# Designing a minibinder against a regulatory protein

The target is a regulatory protein.

Target sequence: MPSFKIDLSTAVVFVATAPEPKMVNKKTGERAVDRETNASLSTVGLLVSDEGEGNLYQVTVPETGLPEGLTPGMPVRVVGLKARDWENEFNGQKRHGISFRAVALTAGA

Starting binder: SEEEEDAGLSPRRRRFLRKLRRAAKLYKPNLRRRLKAEGFSAAARARGARLVSRFVYFYGRNGDPDVDIEALLERFNRSIVAALQ

Backbone model:
């Protein structure tokens, strides 16, 4: 599935929730890693303000791209944000969604 | 409703959410006053207050319940003011 670059040039972004390890399977405890670098992946809640609207996204970021000291309410810049459609099948039912991934976050002061 | 959304949360999480919502009742008008002082329209000020509400909803359910709530909301208010300029 292709990924699409997301333009944030007119947006302001805030940390909504601090980064947490991304799990492949919560039941097994298996953690997600970047397949190319083997870096551990985390998810971070971001509040994106653009065009008068505020939207919440869970964004996957490799731990190598997460600065220390990210605190909720901080402004951040998002590097290389991409979205990818996904689809799978569970119990004969097709499910679909959009996943978000960024290369890095930088403190936006 | 807030009670329906709070179902299934631990007592500690519910107490935190109540405190955070109570504080937001003070920090949202504070934000509106700051934005008015900066010349923002009524619509822009309302959008800012909604950002506080959305942040509170998300953080209250997923954030650190031991956070200094006043520091958190003051920081977020300042971030909103800076971002909308």
């Amino acid at each position: 599935m292709p990924s699409f670059k997301i333009d944030l040039s007119t947006a302001v972004v805030f940390v909504a929730t601090a980064p947490e390890p991304k799990m492949v399977n919560k039941k097994t405890g298996e953690r997600a890693v970047d397949r190319e670098t083997n870096a551990s992946l985390s998810t971070v809640g971001l509040l994106v303000s653009d065009e008068g609207e505020g939207n919440l996204y869970q964004v996957t970021v490799p731990e190598t791209g997460l600065p220390e000291g990210l605190t909720p309410g901080m402004p951040v810049r998002v590097v290389g944000l991409k979205a990818r459609d996904w689809e799978n099948e569970f119990n004969g039912q097709k499910r679909h969604g959009i996943s978000f991934r960024a290369v890095a976050l930088t403190a936006g002061a | 409703s807030e009670e329906e959304e709070d179902a299934g949360l631990s007592p500690r999480r519910r107490r935190f959410l109540r405190k955070l919502r109570r504080a937001a009742k003070l920090y949202k008008p504070n934000l509106r006053r700051r934005l008015k002082a900066e010349g923002f329209s009524a619509a822009a000020r309302a959008r800012g207050a909604r950002l506080v509400s959305r942040f509170v909803y998300f953080y209250g359910r997923n954030g650190d319940p031991d956070v200094d709530i006043e520091a958190l909301l003051e920081r977020f208010n300042r971030s909103i003011v800076a971002a909308l300029q």

The structures and the direction of every binding change below are computed predictions, with no measurement to confirm them.

## R47G and I80E

Judged against the starting design, our first incumbent, this mutant's predicted hold on the target is looser. Binder Arg47, on helix 3, rests against the target's loop residue Gly52, while Ile80, on helix 4, only grazes target Phe14. The mutant has no reliable docked structure. Glycine can destabilize a helix, and glutamate puts a charge near an aromatic surface, so either edit could be responsible. Neither is kept.

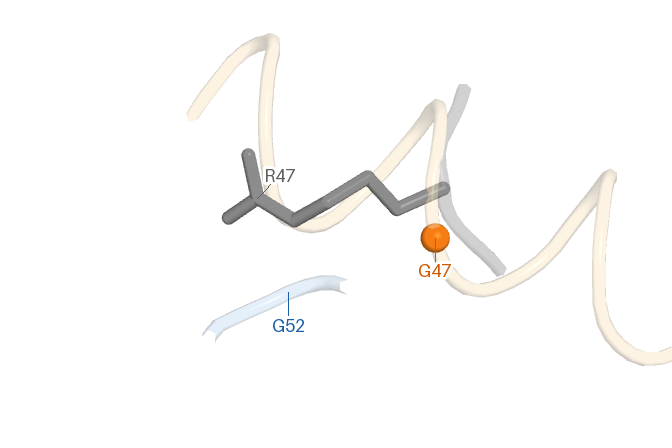
R47G near target Gly52, with the mutant overlaid on the earlier design's pose, the old side chain in gray, the new one in orange and target residues in blue. Here and below, any dashes link polar atoms that lie close in one sampled model; the text follows the consensus of the predictions, so the two can differ.

## S79E

Bottom line on S79E: poorer predicted binding. Ser79, on the binder's helix 4, sits against target Phe14 and hydrogen-bonds to the backbone of target Gly73. With glutamate, the binder's placement becomes uncertain. A longer, charged side chain probably fits this close approach badly, and a carboxylate cannot donate a hydrogen bond as serine's hydroxyl can. Ser79 stays.

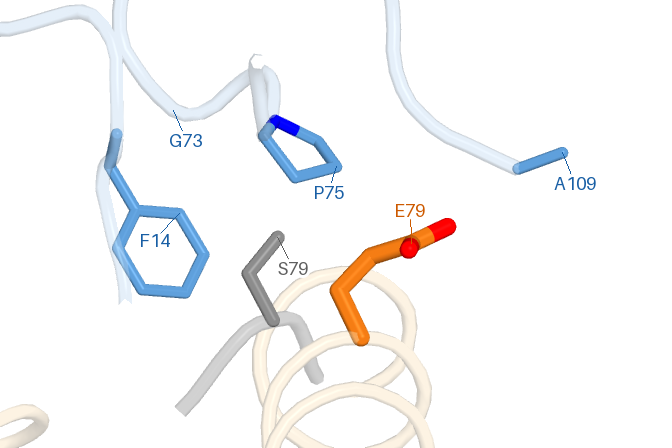
S79E beside target Phe14, Gly73 and Pro75.

## F76R

The F76R mutant's engagement with the target likely fades in the prediction. Binder Phe76, also on helix 4, lies across target Phe14, Leu47 and Gly73, a nonpolar patch where the strands meet a loop. The arginine version doesn't settle into a convincing complex. I suspect the patch needs the broad ring, and burying a charge there would add a further cost. The incumbent stands.

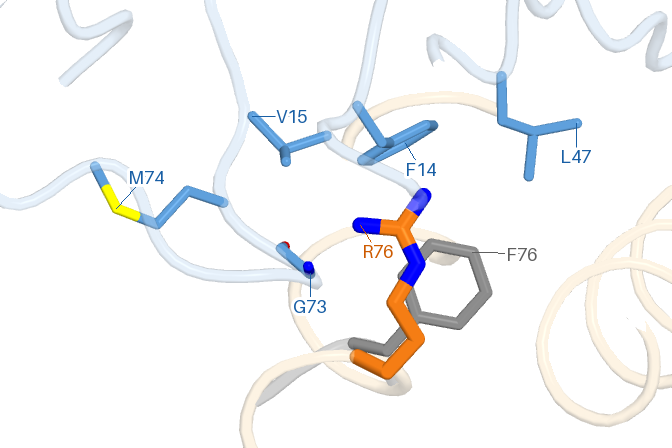
F76R overlaid on the earlier design's pose, with target Phe14, Leu47 and Gly73.

## F58L and N62D

This mutant of the binder is predicted to lose affinity. On helix 3, Phe58 covers the target's strand residues Ala16, Thr17, Gly45 and Leu56, while Asn62 just brushes target Thr17. No dependable binding position emerges after the edits. Leucine may cover that surface less well than a flat ring, but the new charge at 62 could also contribute. Both edits are dropped.

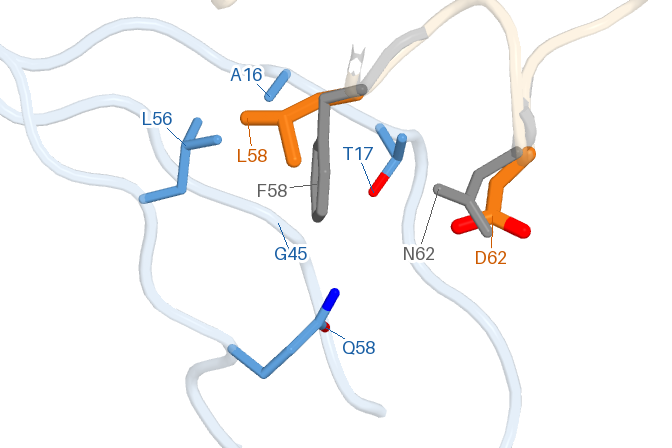
F58L and N62D overlaid on the earlier design's pose, near target Ala16, Thr17, Gly45 and Leu56.

## F58Y

Here's my read on F58Y: probably a gain in affinity, going by the model. Binder Tyr58 keeps the phenylalanine's packing against target Ala16, Thr17, Gly45 and Leu56, and adds a hydrogen bond to target Gln58. The likely attraction is that the ring still covers the nonpolar surface while the hydroxyl suits its polar edge. This mutant becomes the incumbent.

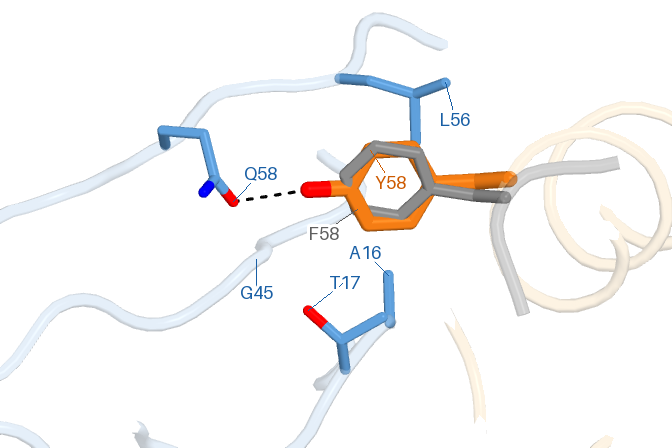
F58Y among target Ala16, Thr17, Gly45, Leu56 and Gln58.

## I80V

Judged against the incumbent, the I80V mutant's modelled hold is neither firmer nor looser. In the Tyr58 design, binder Ile80 leans on target Phe14, and valine does the same. Both are hydrophobic and branched at the beta carbon, so isoleucine's extra carbon apparently adds little. The incumbent keeps Ile80.

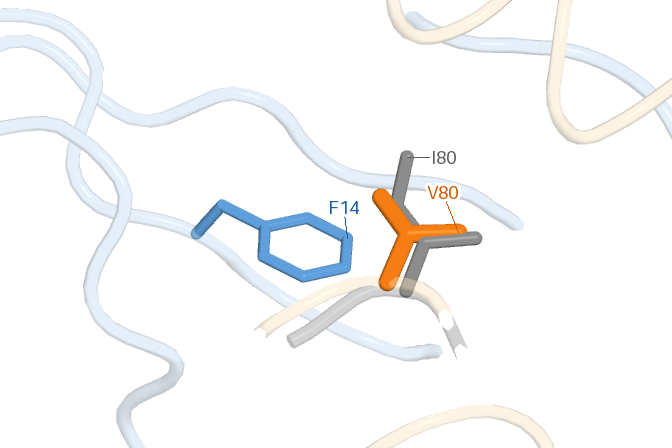
I80V next to target Phe14.

## L51F

Bottom line on L51F: much poorer predicted binding. Leu51, on the binder's helix 3, nestles against the target's strand residues Leu47 and Ser49. With phenylalanine, there is no trustworthy docking arrangement. Since both side chains are hydrophobic, shape is the likelier problem: a larger, rigid ring may keep the helix from seating. Leu51 stays.

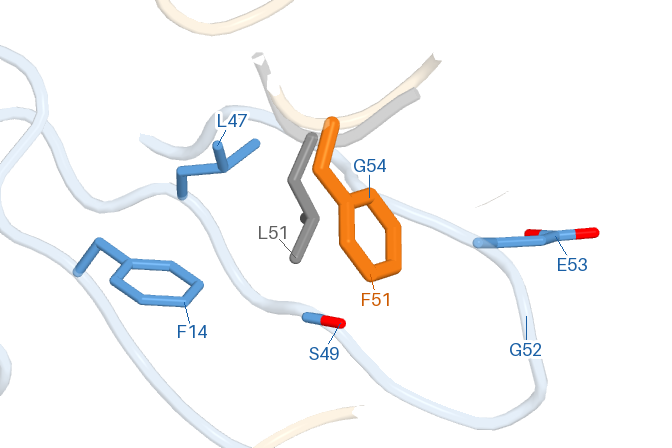
L51F with target Phe14, Leu47, Ser49 and Gly52.

## Y27F and R54M

This mutant's computed engagement with the target likely fades. Binder position 27, on helix 2, makes no consistent target contact as either residue. On helix 3, Arg54 hydrogen-bonds to the backbone of target Gly54, and methionine trades that bond for packing against target Leu47, Gly54 and Asn55. Elsewhere, binder Leu51 picks up target Phe14, but binder Arg47 loses target Gly52 and binder Ala83 loses target Val12.

The new packing may not repay the lost hydrogen bond, though an indirect effect of Y27F can't be excluded. Neither edit carries forward.

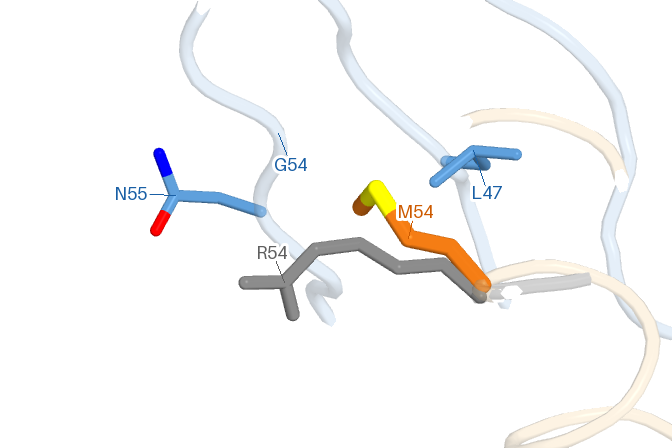
R54M beside target Leu47, Gly54 and Asn55.

## R54L

The R54L mutant is predicted to lose a great deal of affinity. Leucine cannot supply the hydrogen bond from binder Arg54 to the backbone of target Gly54, and the complex becomes poorly defined. With no second edit involved, this is cleaner evidence than the methionine mutant. Together they suggest that the site favors a long hydrogen-bond donor over a purely hydrophobic side chain. Arg54 is retained.

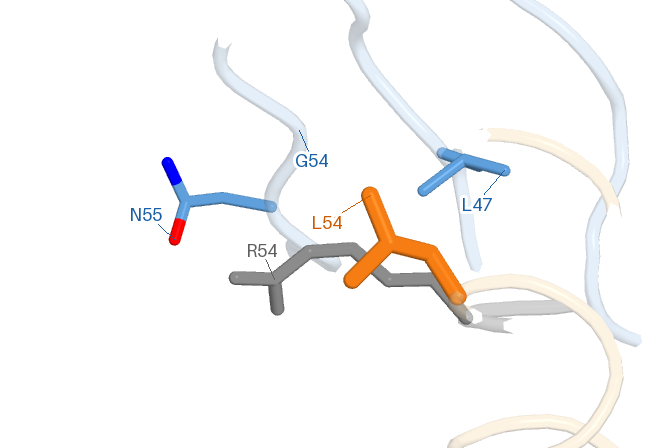
R54L beside target Leu47, Gly54 and Asn55.

## F76I

Here's my read on F76I: probably a large loss in predicted affinity. The binder gives up the ring that spans target Phe14, Leu47 and Gly73, and can no longer be placed with confidence. Isoleucine is hydrophobic, so charge alone can't explain why replacements here fare poorly. Both it and arginine lack a broad aromatic ring, which I take to be the important feature. Phe76 stays.

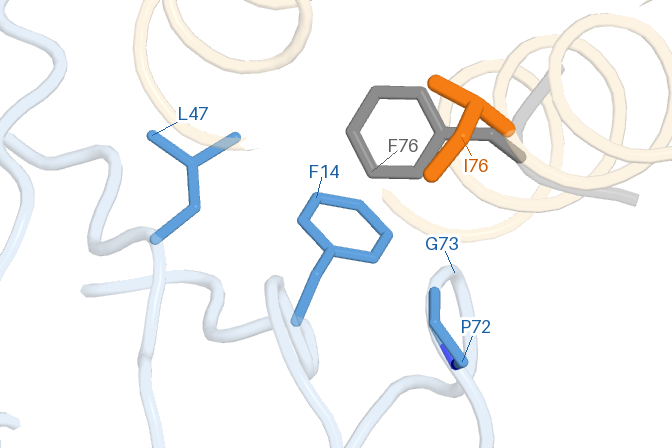
F76I near target Phe14, Leu47, Pro72 and Gly73.

## Y58S

Judged against the incumbent, the Y58S mutant's predicted hold is far looser. Binder Tyr58 covers target Ala16, Thr17, Gly45 and Leu56 and hydrogen-bonds to target Gln58, whereas the serine mutant yields no clear binding mode. Serine keeps a hydroxyl but is presumably too short to cover the patch or reach the glutamine. That points to the ring as the foundation of this contact, consistent with the earlier leucine mutant. The incumbent is unchanged.

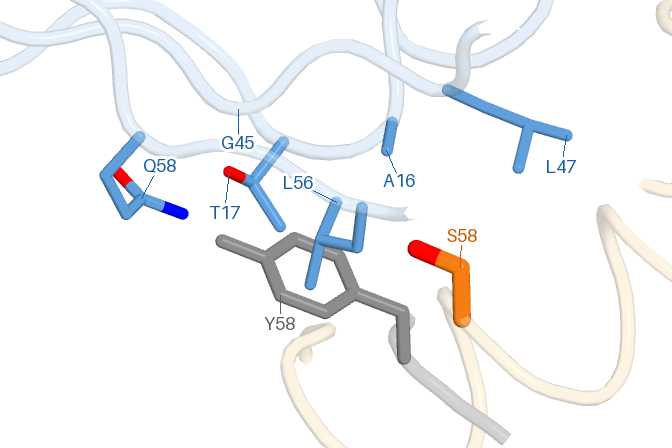
Y58S with target Ala16, Thr17, Gly45, Leu56 and Gln58.

## Y59E

Bottom line on Y59E: sharply poorer binding in the model. Tyr59, on the binder's helix 3, rests on the target's loop residue Pro72, and with glutamate the docking is unresolved. Aromatic rings pair well with proline's ring, while a carboxylate prefers water, which could explain why so small a contact area matters. Tyr59 is kept.

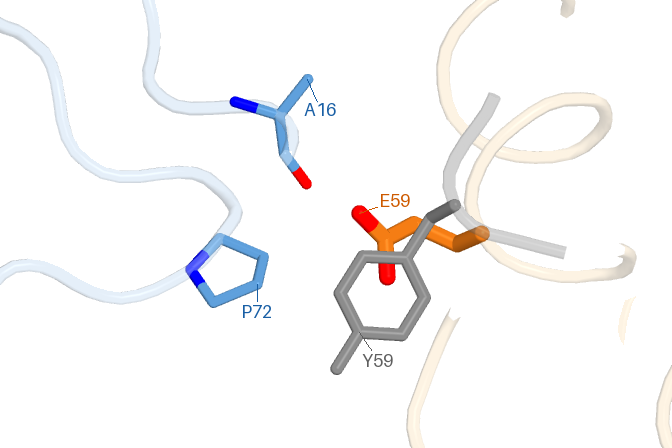
Y59E near target Ala16 and Pro72.

## F55G

The F55G mutant's predicted engagement with the target likely fades, and steeply. Binder Phe55, on helix 3, bridges the target's strand residue Ala16 and loop residues Pro72 and Gly73. The glycine mutant finds no credible position on the target. Removing the side chain probably leaves a gap and may also loosen the helix, and this edit can't separate those effects. Phe55 remains.

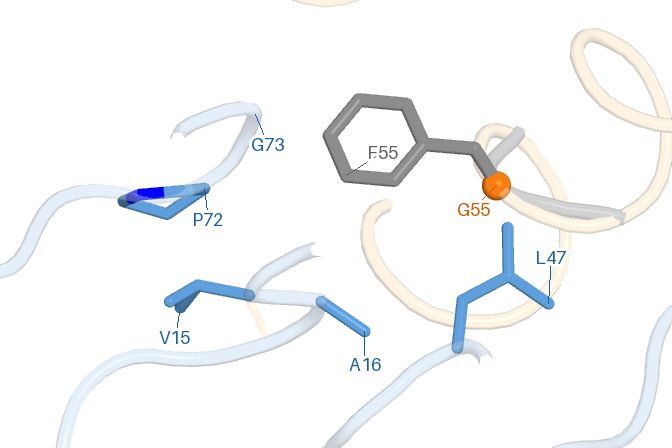
F55G overlaid on the earlier design's pose, with target Ala16, Pro72 and Gly73.

## R47N and I80V

This mutant of the binder gains predicted affinity. Binder Asn47 touches target Gly52 as arginine did, and binder Val80 touches target Phe14 as isoleucine did. Binder Tyr58 actually loses its hydrogen bond to target Gln58, so the contacts don't explain the gain, and that bond appears dispensable. Because I80V alone made no real difference, R47N is the likelier contributor, although the edits could act together. Both go into the new incumbent.

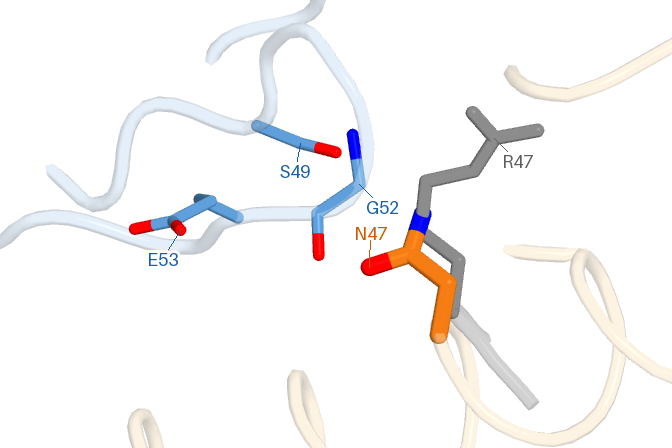
R47N beside target Ser49, Gly52 and Glu53.

## V80M

Here's my read on V80M: probably a major loss in affinity, as computed. Binder Met80 still meets target Phe14, just as valine does, so the contacts offer no explanation. Since isoleucine and valine performed alike, my guess is that the position suits a compact, branched side chain better than a long, flexible one. Val80 stays.

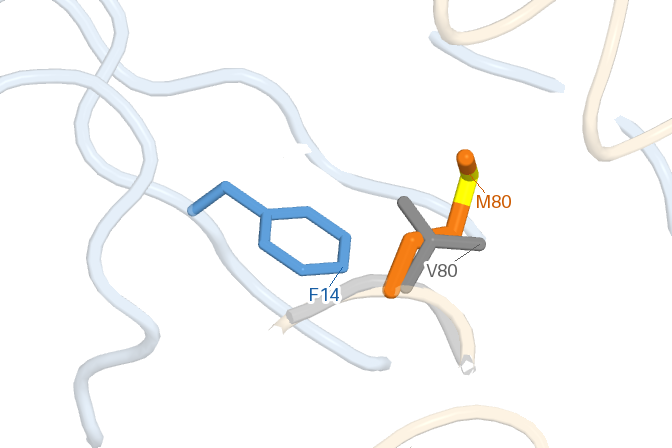
V80M next to target Phe14.

## A83M

Judged against the incumbent, the A83M mutant's predicted hold is firmer. Ala83, near the end of the binder's helix 4, contacts only target Phe14 in the incumbent. Methionine keeps that contact and extends to target Val12 and Pro75. A long, flexible side chain seems able to cover nonpolar surface here that alanine leaves exposed. Met83 carries forward, and this mutant becomes the incumbent.

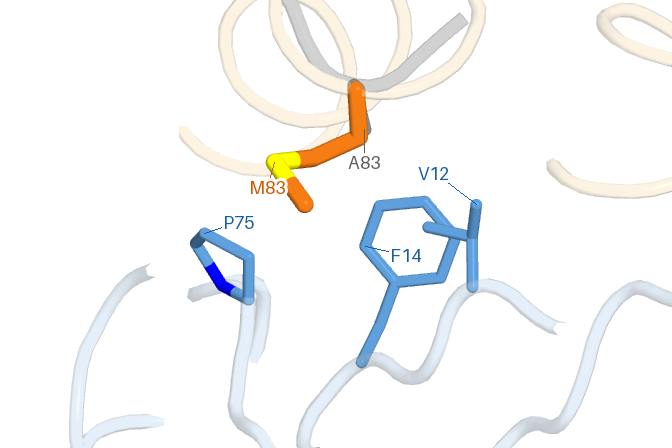
A83M among target Val12, Phe14 and Pro75.

## N47R

Bottom line on N47R: far poorer predicted binding. Restoring arginine at binder position 47 preserves the contact with target Gly52 and even brings back the hydrogen bond from binder Tyr58 to target Gln58, so the contacts don't account for the drop. This edit does isolate position 47, supporting asparagine as the source of the earlier gain. Perhaps a short, neutral side chain sits more comfortably against this loop. Asn47 is kept.

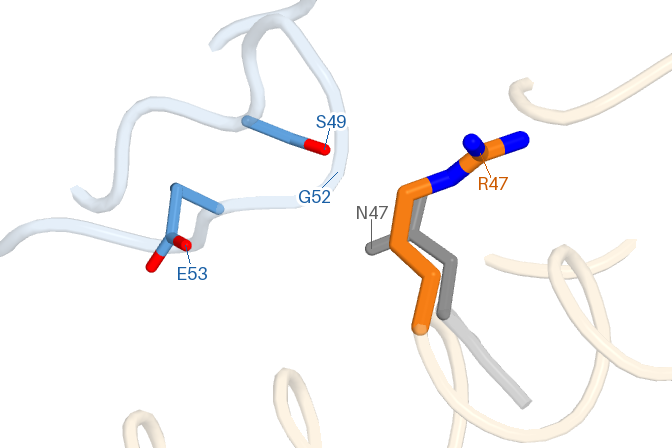
N47R beside target Ser49, Gly52 and Glu53.

## The overall best design

The best design is the A83M mutant, which carries R47N, F58Y, I80V and A83M relative to the start. It is predicted to bind far better than the starting binder, with a confidently modelled interface.

Final binder: SEEEEDAGLSPRRRRFLRKLRRAAKLYKPNLRRRLKAEGFSAAARANGARLVSRFVYYYGRNGDPDVDIEALLERFNRSVVAMLQ

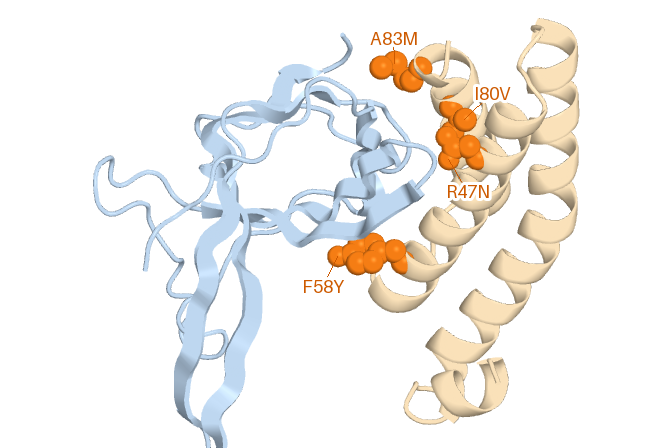
The whole final complex, with the target in pale blue, the binder in pale orange and the side chains that differ from the start as orange spheres.

## What this target wants from a binder

The predictions favor aromatic rings on helices 3 and 4, laid over the target's strands and the neighboring loop. Binder Phe55 bridges target Ala16, Pro72 and Gly73, and binder Phe76 covers target Phe14, Leu47 and Gly73. Binder Tyr59 rests on target Pro72. At binder position 58, over target Ala16, Thr17, Gly45 and Leu56, tyrosine is preferred to phenylalanine, although its hydrogen bond is absent from the final model.

Around those rings, hydrophobic side chains need the appropriate shape. The models favor leucine at binder position 51, valine or isoleucine at 80, and methionine at 83, where it reaches target Val12, Phe14 and Pro75.

The favored polar residues on the binder are Arg54 and a small Ser79, which hydrogen-bond to the backbone of target Gly54 and Gly73 respectively, and asparagine rather than arginine at 47. In the final model, binder Arg50 and Arg75 also bond to the backbone of target Gly52 and Pro72, and binder Leu72 lies against target Pro72, though none of these three was varied.

On the binder, the predictions argue against removing the rings, placing charges at 59, 76 or 79, making 54 hydrophobic, or putting phenylalanine at 51 or methionine at 80.